Side-chain swaps in a nanobody against RelE

The target was the translation repressor RelE from Candidatus Termititenax persephonae.

Target sequence: MPKSKPDTELLVQAQEDIRKIVNYLSEQSTLAADNFIQKVWHALDQLALFPESAPVSKNVRLSGEKYRTLVLVYNYLLFYKIHKQTVIVYRILNGKRNYGEFV

Starting nanobody, numbered sequentially along the chain: QVQLVESGGGVVQTGDSLMLSCTVSGHISSGYPVGWFRQTPRKQREFVAAISPAGSFTIYGNSVKGRFTVSRDNAKNMVYLRMNSLKPEDTAVYFCAVLRLVSVSDPTEEDAAYWGQGTQVTVSS

Predicted complex (target, then binder):
């Protein structure tokens, strides 16, 4: 049993990313939006237990800044860092866009 | 459809403990993120606590941190709110709801859906 879990924080922009994605998915299917919300929360559960479980970004700049990328659903990626035992979620973006410009 | 039903409210004395339950049913019987909110007359619903689908990530409102504990048992489709060291200002109708958005700093009632009907908690002086 782990002795402690890292704190988890979502930056305001990551929370806004979630809101926009949920609104977009809801226009097509309330079930799709619900599934996306579930996947985000399950990712937070995973990171609470295993903060280093997702790989460091393959993007050269993001790797140099120590970003990690966790795959969600519908091609969305969760970008986070670990700082002093805190998981900080920076962005959630579609993996088909040039996300290096927006992280 | 997701349905949430609260139970366990009642009248207690200052300093007492009480545990509320939220039964969660619907097309996903385990794994919904659930939030507890409370409401007094003439006020908007105040965030109390939230728990992730597996229970590994919890959030507490500042007024209850250290006194309240949120937990869950997914085998029973239950979410619990253990309230210790109750004060008269904890008197409210308590609601559980599914969280539609992830907010760790200031969840509001706009971040939640599929509200239960509420259960009254009254803390006497």
């Amino acid at each position: 049993m782990p002795k402690s879990k890292p704190d988890t924080e979502l930056l305001v922009q990551a929370q806004e990313d979630i809101r926009k994605i949920v609104n977009y998915l809801s226009e097509q299917s309330t079930l799709a939006a619900d599934n996306f919300i579930q996947k985000v929360w399950h990712a937070l559960d995973q990171l609470a237990l295993f903060p280093e479980s997702a790989p460091v970004s393959k993007n050269v700049r993001l790797s140099g800044e120590k970003y990690r990328t966790l795959v969600l659903v519908y091609n969305y990626l969760l970008f986070y860092k670990i700082h002093k035992q805190t998981v900080i979620v920076y962005r959630i973006l579609n993996g088909k866009r040039n996300y290096g410009e927006f992280v | 459809q997701v349905q949430l039903v609260e139970s366990g409210g009642g009248v207690v004395q200052t300093g007492d403990s009480l545990m509320l339950s939220c039964t969660v049913s619907g097309h996903i019987s385990s794994g919904y993120p659930v939030g507890w909110f409370r409401q007094t007359p003439r006020k908007q619903r105040e965030f109390v606590a939230a728990i992730s689908p597996a229970g590994s990530f919890t959030i507490y409102g500042n007024s209850v941190k250290g006194r309240f504990t949120v937990s869950r048992d997914n085998a029973k489709n239950m979410v619990y709110l253990r309230m210790n060291s109750l004060k008269p200002e904890d008197t409210a109708v308590y609601f559980c709801a599914v969280l539609r958005l992830v907010s760790v700093s200031d969840p509001t009632e706009e971040d939640a859906a599929y509200w239960g009907q509420g259960t009254q908690v009254t803390v006497s002086s």

Every structure and effect on binding described here came from computation, not from experiment.

Trial 1. The swaps S56Q and L101V together were predicted to outperform the starting design. In the binder's CDR2 loop, Gln56 kept serine's packing and backbone hydrogen bond with target Asp45, while adding contact with target Leu49 and a backbone hydrogen bond to target Lys5. In CDR3, Leu101 had rested against RelE's Ile18, Arg19 and Val22, whereas Val101 made a backbone hydrogen bond to RelE's Trp41. Either change could have supplied the gain, and both entered the running best.

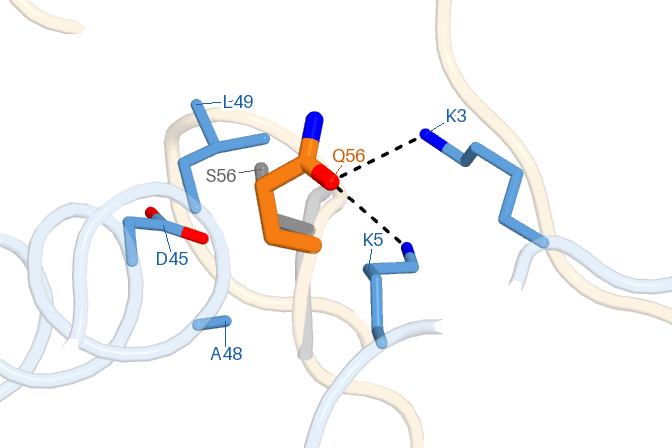
S56Q is shown near target Lys5, Asp45 and Leu49, with the old side chain gray, the new one orange and target residues blue. Only one of the repeated predictions is pictured each time, with dashes for its possible hydrogen bonds; the description keeps to bonds found in a majority of the models.

Trial 2. The expected effect of S52Y with S103R on affinity was severely detrimental. Binder Ser52 had lain against target Trp41 and hydrogen-bonded to target Asp45, while binder Ser103 had hydrogen-bonded to target Gln15. The variant could not be placed reliably on RelE. Both replacements were much larger than serine, which suggested crowding without identifying the culprit.

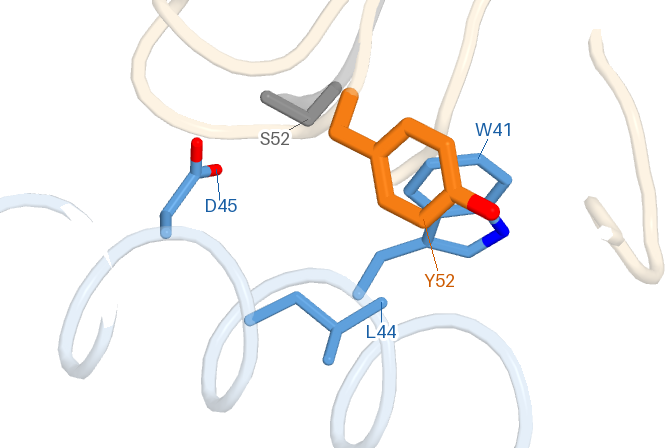
S52Y is overlaid on the earlier design's pose, beside target Trp41, Leu44 and Asp45.

Trial 3. When it came to P53E, modelled binding got far worse. The ring of binder Pro53, in CDR2, had sat against target Trp41, and with glutamate no dependable arrangement emerged. Proline offers an aromatic neighbor a compact nonpolar surface and also restrains its own backbone, so the swap may have cost both fit and loop shape.

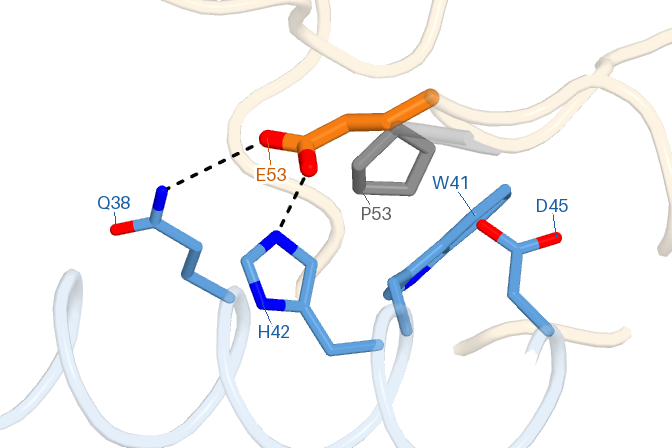
P53E is shown with target Gln38, Trp41, His42 and Asp45.

Trial 4. In the variant carrying P53G and Q56Y, the predicted interaction was probably weakened. Binder Gly53 lost proline's contact with target Trp41 and only grazed target Asp45. Binder Tyr56 retained the contacts with RelE's Asp45 and Leu49, but not the backbone hydrogen bond to its Lys5. Either loss might have mattered, and neither swap was kept.

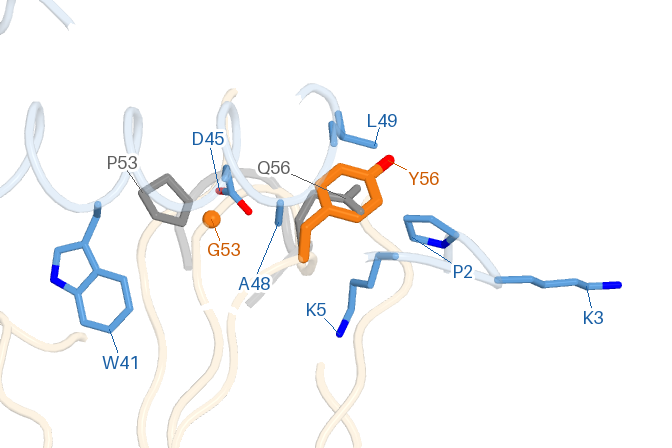
Q56Y and P53G are shown among target Lys5, Trp41, Asp45 and Leu49.

Trial 5. The variant with P53S and Q56T, assessed against the target, showed a large loss in computed affinity. Binder Pro53 had touched target Trp41, and binder Gln56 had engaged target Lys5, Asp45 and Leu49. The new complex was too uncertain to reveal what replaced those contacts. Serine lacks proline's ring and threonine lacks glutamine's reach, but their effects could not be separated here.

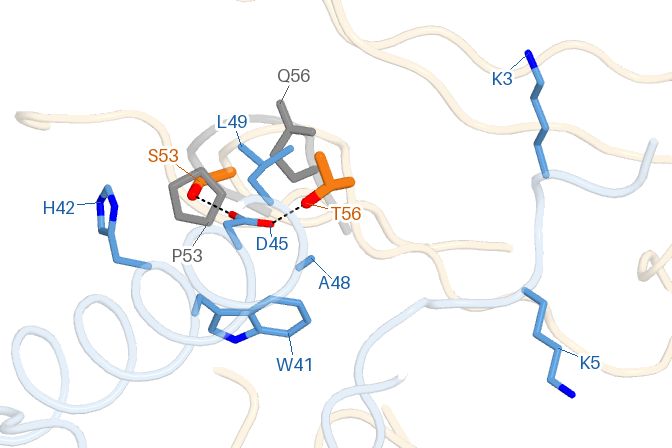
Q56T and P53S are drawn with target Lys5, Trp41, Asp45 and Leu49.

Trial 6. The swap R100F was predicted to underperform the running best. In the binder's CDR3, Arg100 had formed a salt bridge with target Asp34, whereas Phe100 merely brushed target Ile37. The lost charge pair need not have been the whole explanation: a large hydrophobic ring with little to lie against may have offered nothing in return.

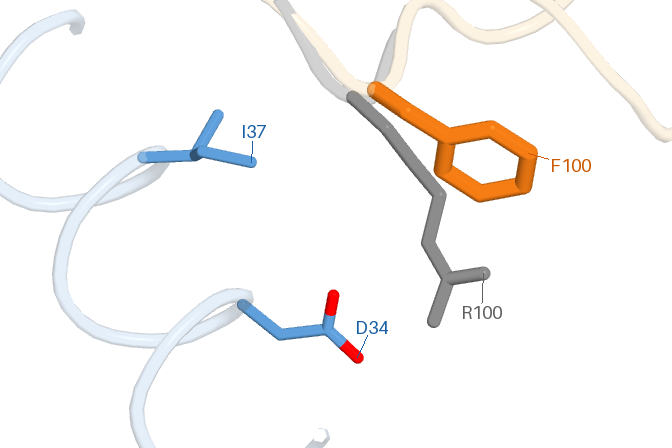
R100F is shown beside target Asp34 and Ile37.

Trial 7. The effect of S52K on predicted affinity was strongly detrimental. Lysine might seem a natural partner for target Asp45, yet the variant had no trustworthy placement. Binder Ser52 had reached that carboxylate with a short hydroxyl side chain while tucked against target Trp41, so the available space probably mattered more than complementary charge.

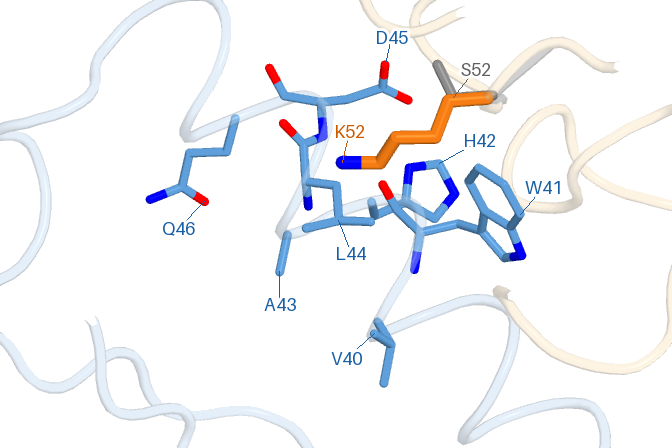
S52K is laid onto the earlier design's pose, near target Trp41, Leu44 and Asp45.

Trial 8. When S52K was paired with F57L, computed binding got much worse than in the running best. Binder Phe57, in CDR2, had covered target Thr8, Trp41 and Leu44, but the variant's contacts could not be established. Since S52K had been damaging alone, this result said little about leucine at binder position 57.

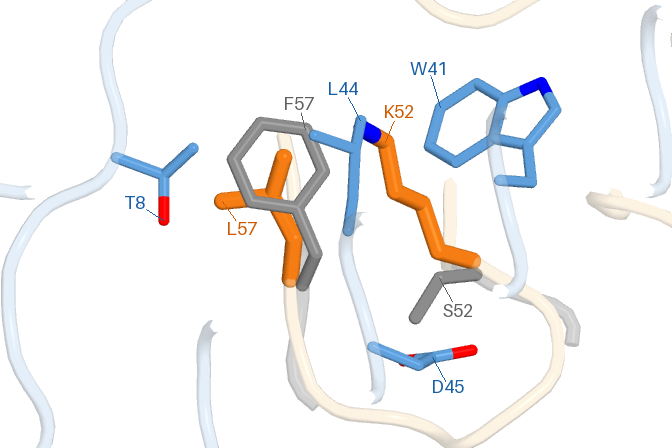
F57L and S52K are overlaid on the earlier design's pose, with target Thr8, Trp41, Leu44 and Asp45.

Trial 9. In the variant with F57I and Y114R, the modelled interaction was greatly strengthened. Binder Ile57 still met target Thr8 and Leu44 but no longer reached Trp41, while CDR3 position 114 had no persistent target contact before or after. Elsewhere, binder Tyr32 settled against target Gln38 and binder Arg100 against target Ile37. Binder Gln56 lost its backbone hydrogen bond to target Lys5, and binder Leu99 its contact with target Trp41. The smaller, branched isoleucine may have let the loops seat differently, although an indirect contribution from Y114R could not be excluded. Both swaps joined the running best.

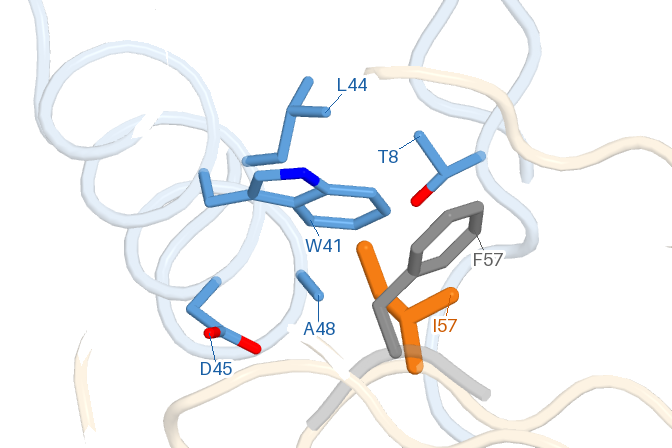
F57I is shown with target Thr8, Trp41 and Leu44.

Trial 10. Variant R100P, assessed against RelE, gave a predicted gain in affinity and became the running best. Binder Arg100 had paired with target Asp34 and leaned on target Ile37, whereas Pro100 only skimmed Ile37. However, binder Val104 gained contact with target Trp41. Proline may have held CDR3 in a shape that repaid the loss of the salt bridge, something phenylalanine had apparently not done in trial 6.

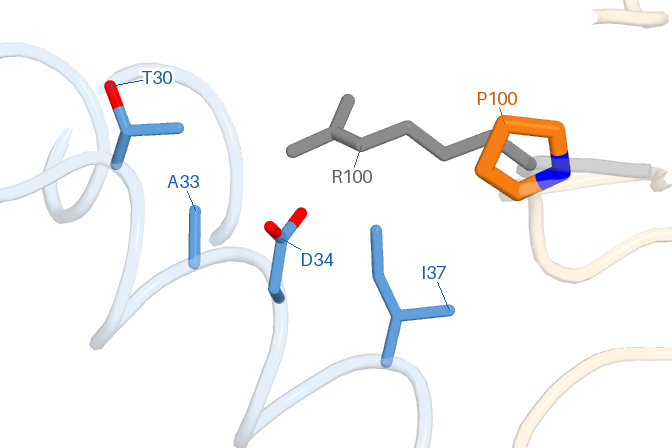
R100P is drawn near target Thr30, Ala33, Asp34 and Ile37.

Trial 11. Together, G31D and G55L were predicted to fall far below the running best. Binder Gly31, in CDR1, had lightly touched target Gln38, as binder Gly55, in CDR2, had touched target Asp45. Those faint contacts did not explain the loss, and the variant had no reliable pose. Glycine allows tight turns and close approaches, so either added side chain could have disturbed a loop.

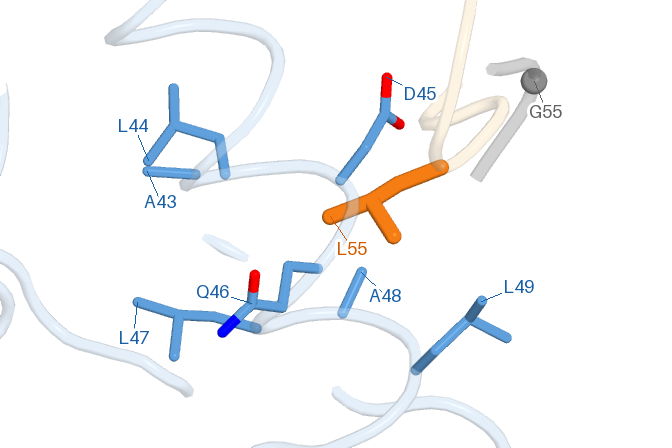
G55L is laid onto the earlier design's pose, alongside target residues Ala43 to Leu49.

Trial 12. The expected effect of P53S alone on affinity was sharply detrimental. Binder Pro53 had still been resting on target Trp41, and the serine variant found no convincing position on RelE. This isolated one swap from trial 5, although in a newer background. Because serine is small and uncharged, the missing proline ring was a likelier cause than bulk or charge.

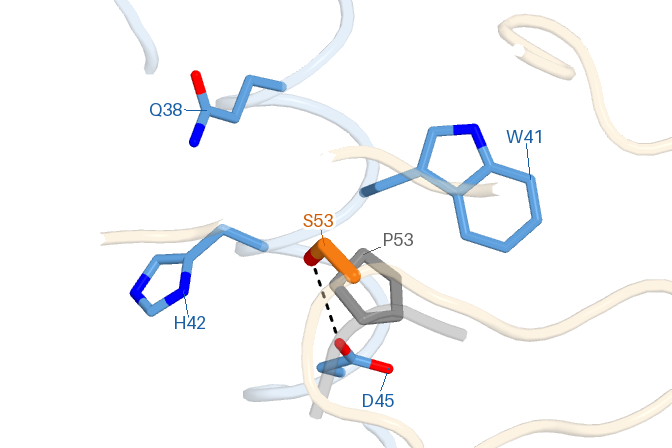
P53S is shown beside target Gln38, Trp41, His42 and Asp45.

Trial 13. With Q56Y and I57H, predicted binding got far worse. Binder Gln56 had hydrogen-bonded to target Lys5 and Asp45 and touched target Leu49, while binder Ile57 had lain across target Thr8 and Leu44. The new contacts were uncertain. Polar histidine may have suited that patch poorly, but tyrosine could have shared the blame.

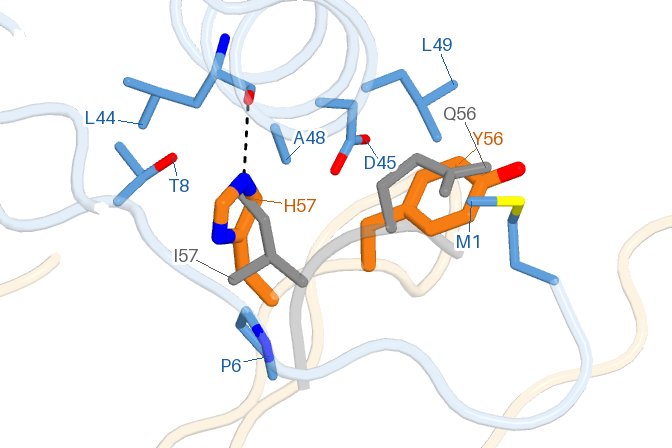
I57H and Q56Y are drawn with target Thr8, Leu44, Asp45 and Leu49.

Trial 14. In the I57W variant, the computed interaction was greatly weakened. Locally, binder Trp57 looked attractive: it kept contact with target Thr8 and Leu44, reached target Trp41 and hydrogen-bonded to the Leu44 backbone. Binder Gln56 also gained contact with target Ala48. Yet binder Val104 came away from target Thr8 and Glu9. The bulky ring may have won its own contacts at the expense of CDR3, a reason to inspect the whole interface after any swap.

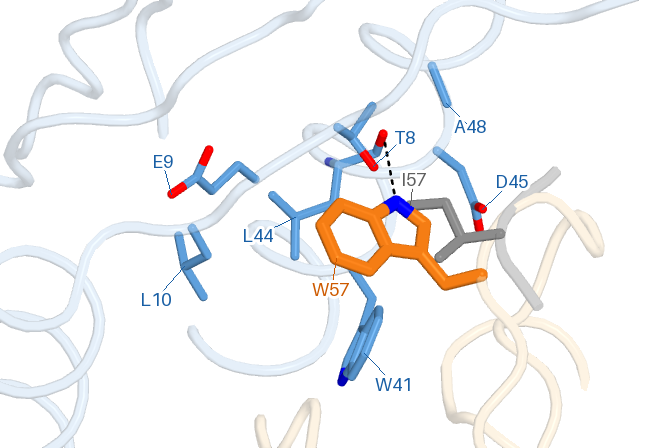
I57W is shown among target Thr8, Glu9, Leu10, Trp41 and Leu44.

Trial 15. Variant P53I showed a large loss in predicted affinity for the target. No credible complex emerged to show whether isoleucine could replace binder Pro53 against target Trp41. Hydrophobicity alone was apparently insufficient. Taken with the glutamate and serine results, and the less certain one involving glycine, this pointed to proline's particular shape and backbone restraint.

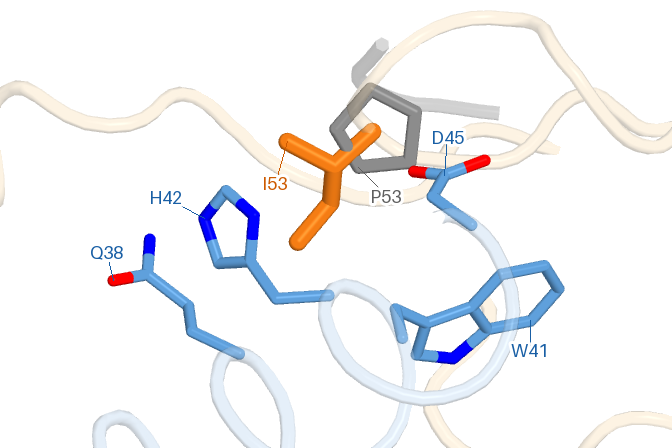
P53I is drawn next to target Gln38, Trp41, His42 and Asp45.

Trial 16. The swap Y32W was predicted to roughly match the running best, and it was not kept. In CDR1, binder Tyr32 had hydrogen-bonded to target Asp34 and lain against target Ile37 and Gln38. Trp32 touched the same residues without the hydrogen bond, and binder Val102 lost contact with target Trp41. The broader ring may have offset those losses.

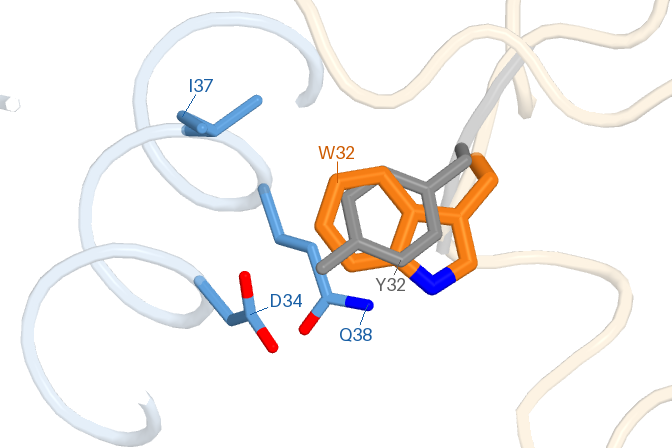
Y32W is shown with target Asp34, Ile37 and Gln38.

Trial 17. The modelled effect of S52Y alone on affinity was heavily detrimental. Binder Ser52 had retained its contacts with target Trp41 and Asp45, whereas the tyrosine variant could not be positioned with confidence. Tyrosine also carries a hydroxyl, but at the far end of a large ring, so, like lysine, it probably did not fit.

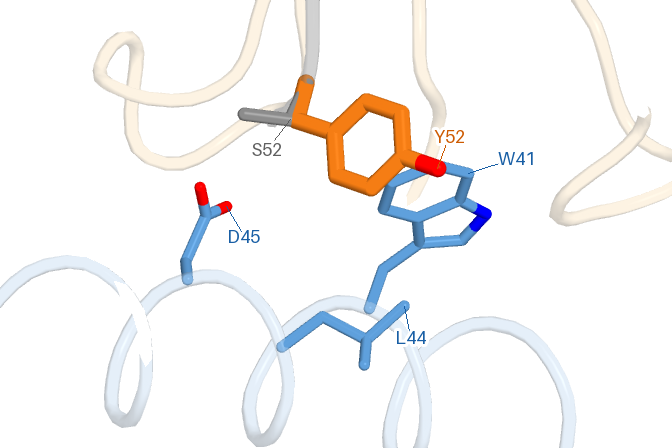
S52Y is superimposed on the earlier design's pose, near target Trp41, Leu44 and Asp45.

The best design overall came from trial 10 and carried S56Q, F57I, R100P, L101V and Y114R. It was predicted to bind far better than the start, with a confidently modelled interface.

Final sequence: QVQLVESGGGVVQTGDSLMLSCTVSGHISSGYPVGWFRQTPRKQREFVAAISPAGQITIYGNSVKGRFTVSRDNAKNMVYLRMNSLKPEDTAVYFCAVLPVVSVSDPTEEDAARWGQGTQVTVSS

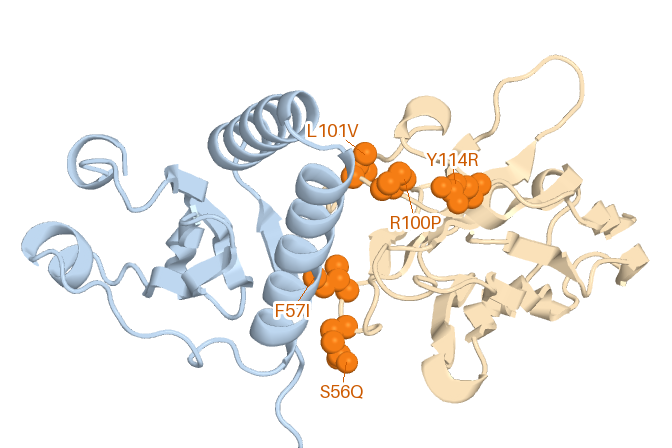
The final complex is shown with the target pale blue, the binder pale orange and the side chains that differ from the start as orange spheres.

The predictions favored a binder that surrounded RelE's helical Trp41 with compact residues and offered hydrogen bonds to its Asp45. Binder Pro33, Ser52, Pro53, Val102 and Val104 lay against the tryptophan, and the Val101 backbone hydrogen-bonded to it. The binder's Ser52 hydroxyl and backbone hydrogen bonds at Ala54 and Gln56 engaged the aspartate.

Around that core, the favored binder had a long polar side chain at 56, a medium-sized aliphatic one at 57, proline at 100, and either tyrosine or tryptophan at 32. The choices at 56, 57, 101 and 114 arrived in pairs, so their individual benefits remained uncertain. The predictions argued against enlarging binder Ser52, replacing Pro53, putting tryptophan at 57 or phenylalanine at 100, and combining G31D with G55L.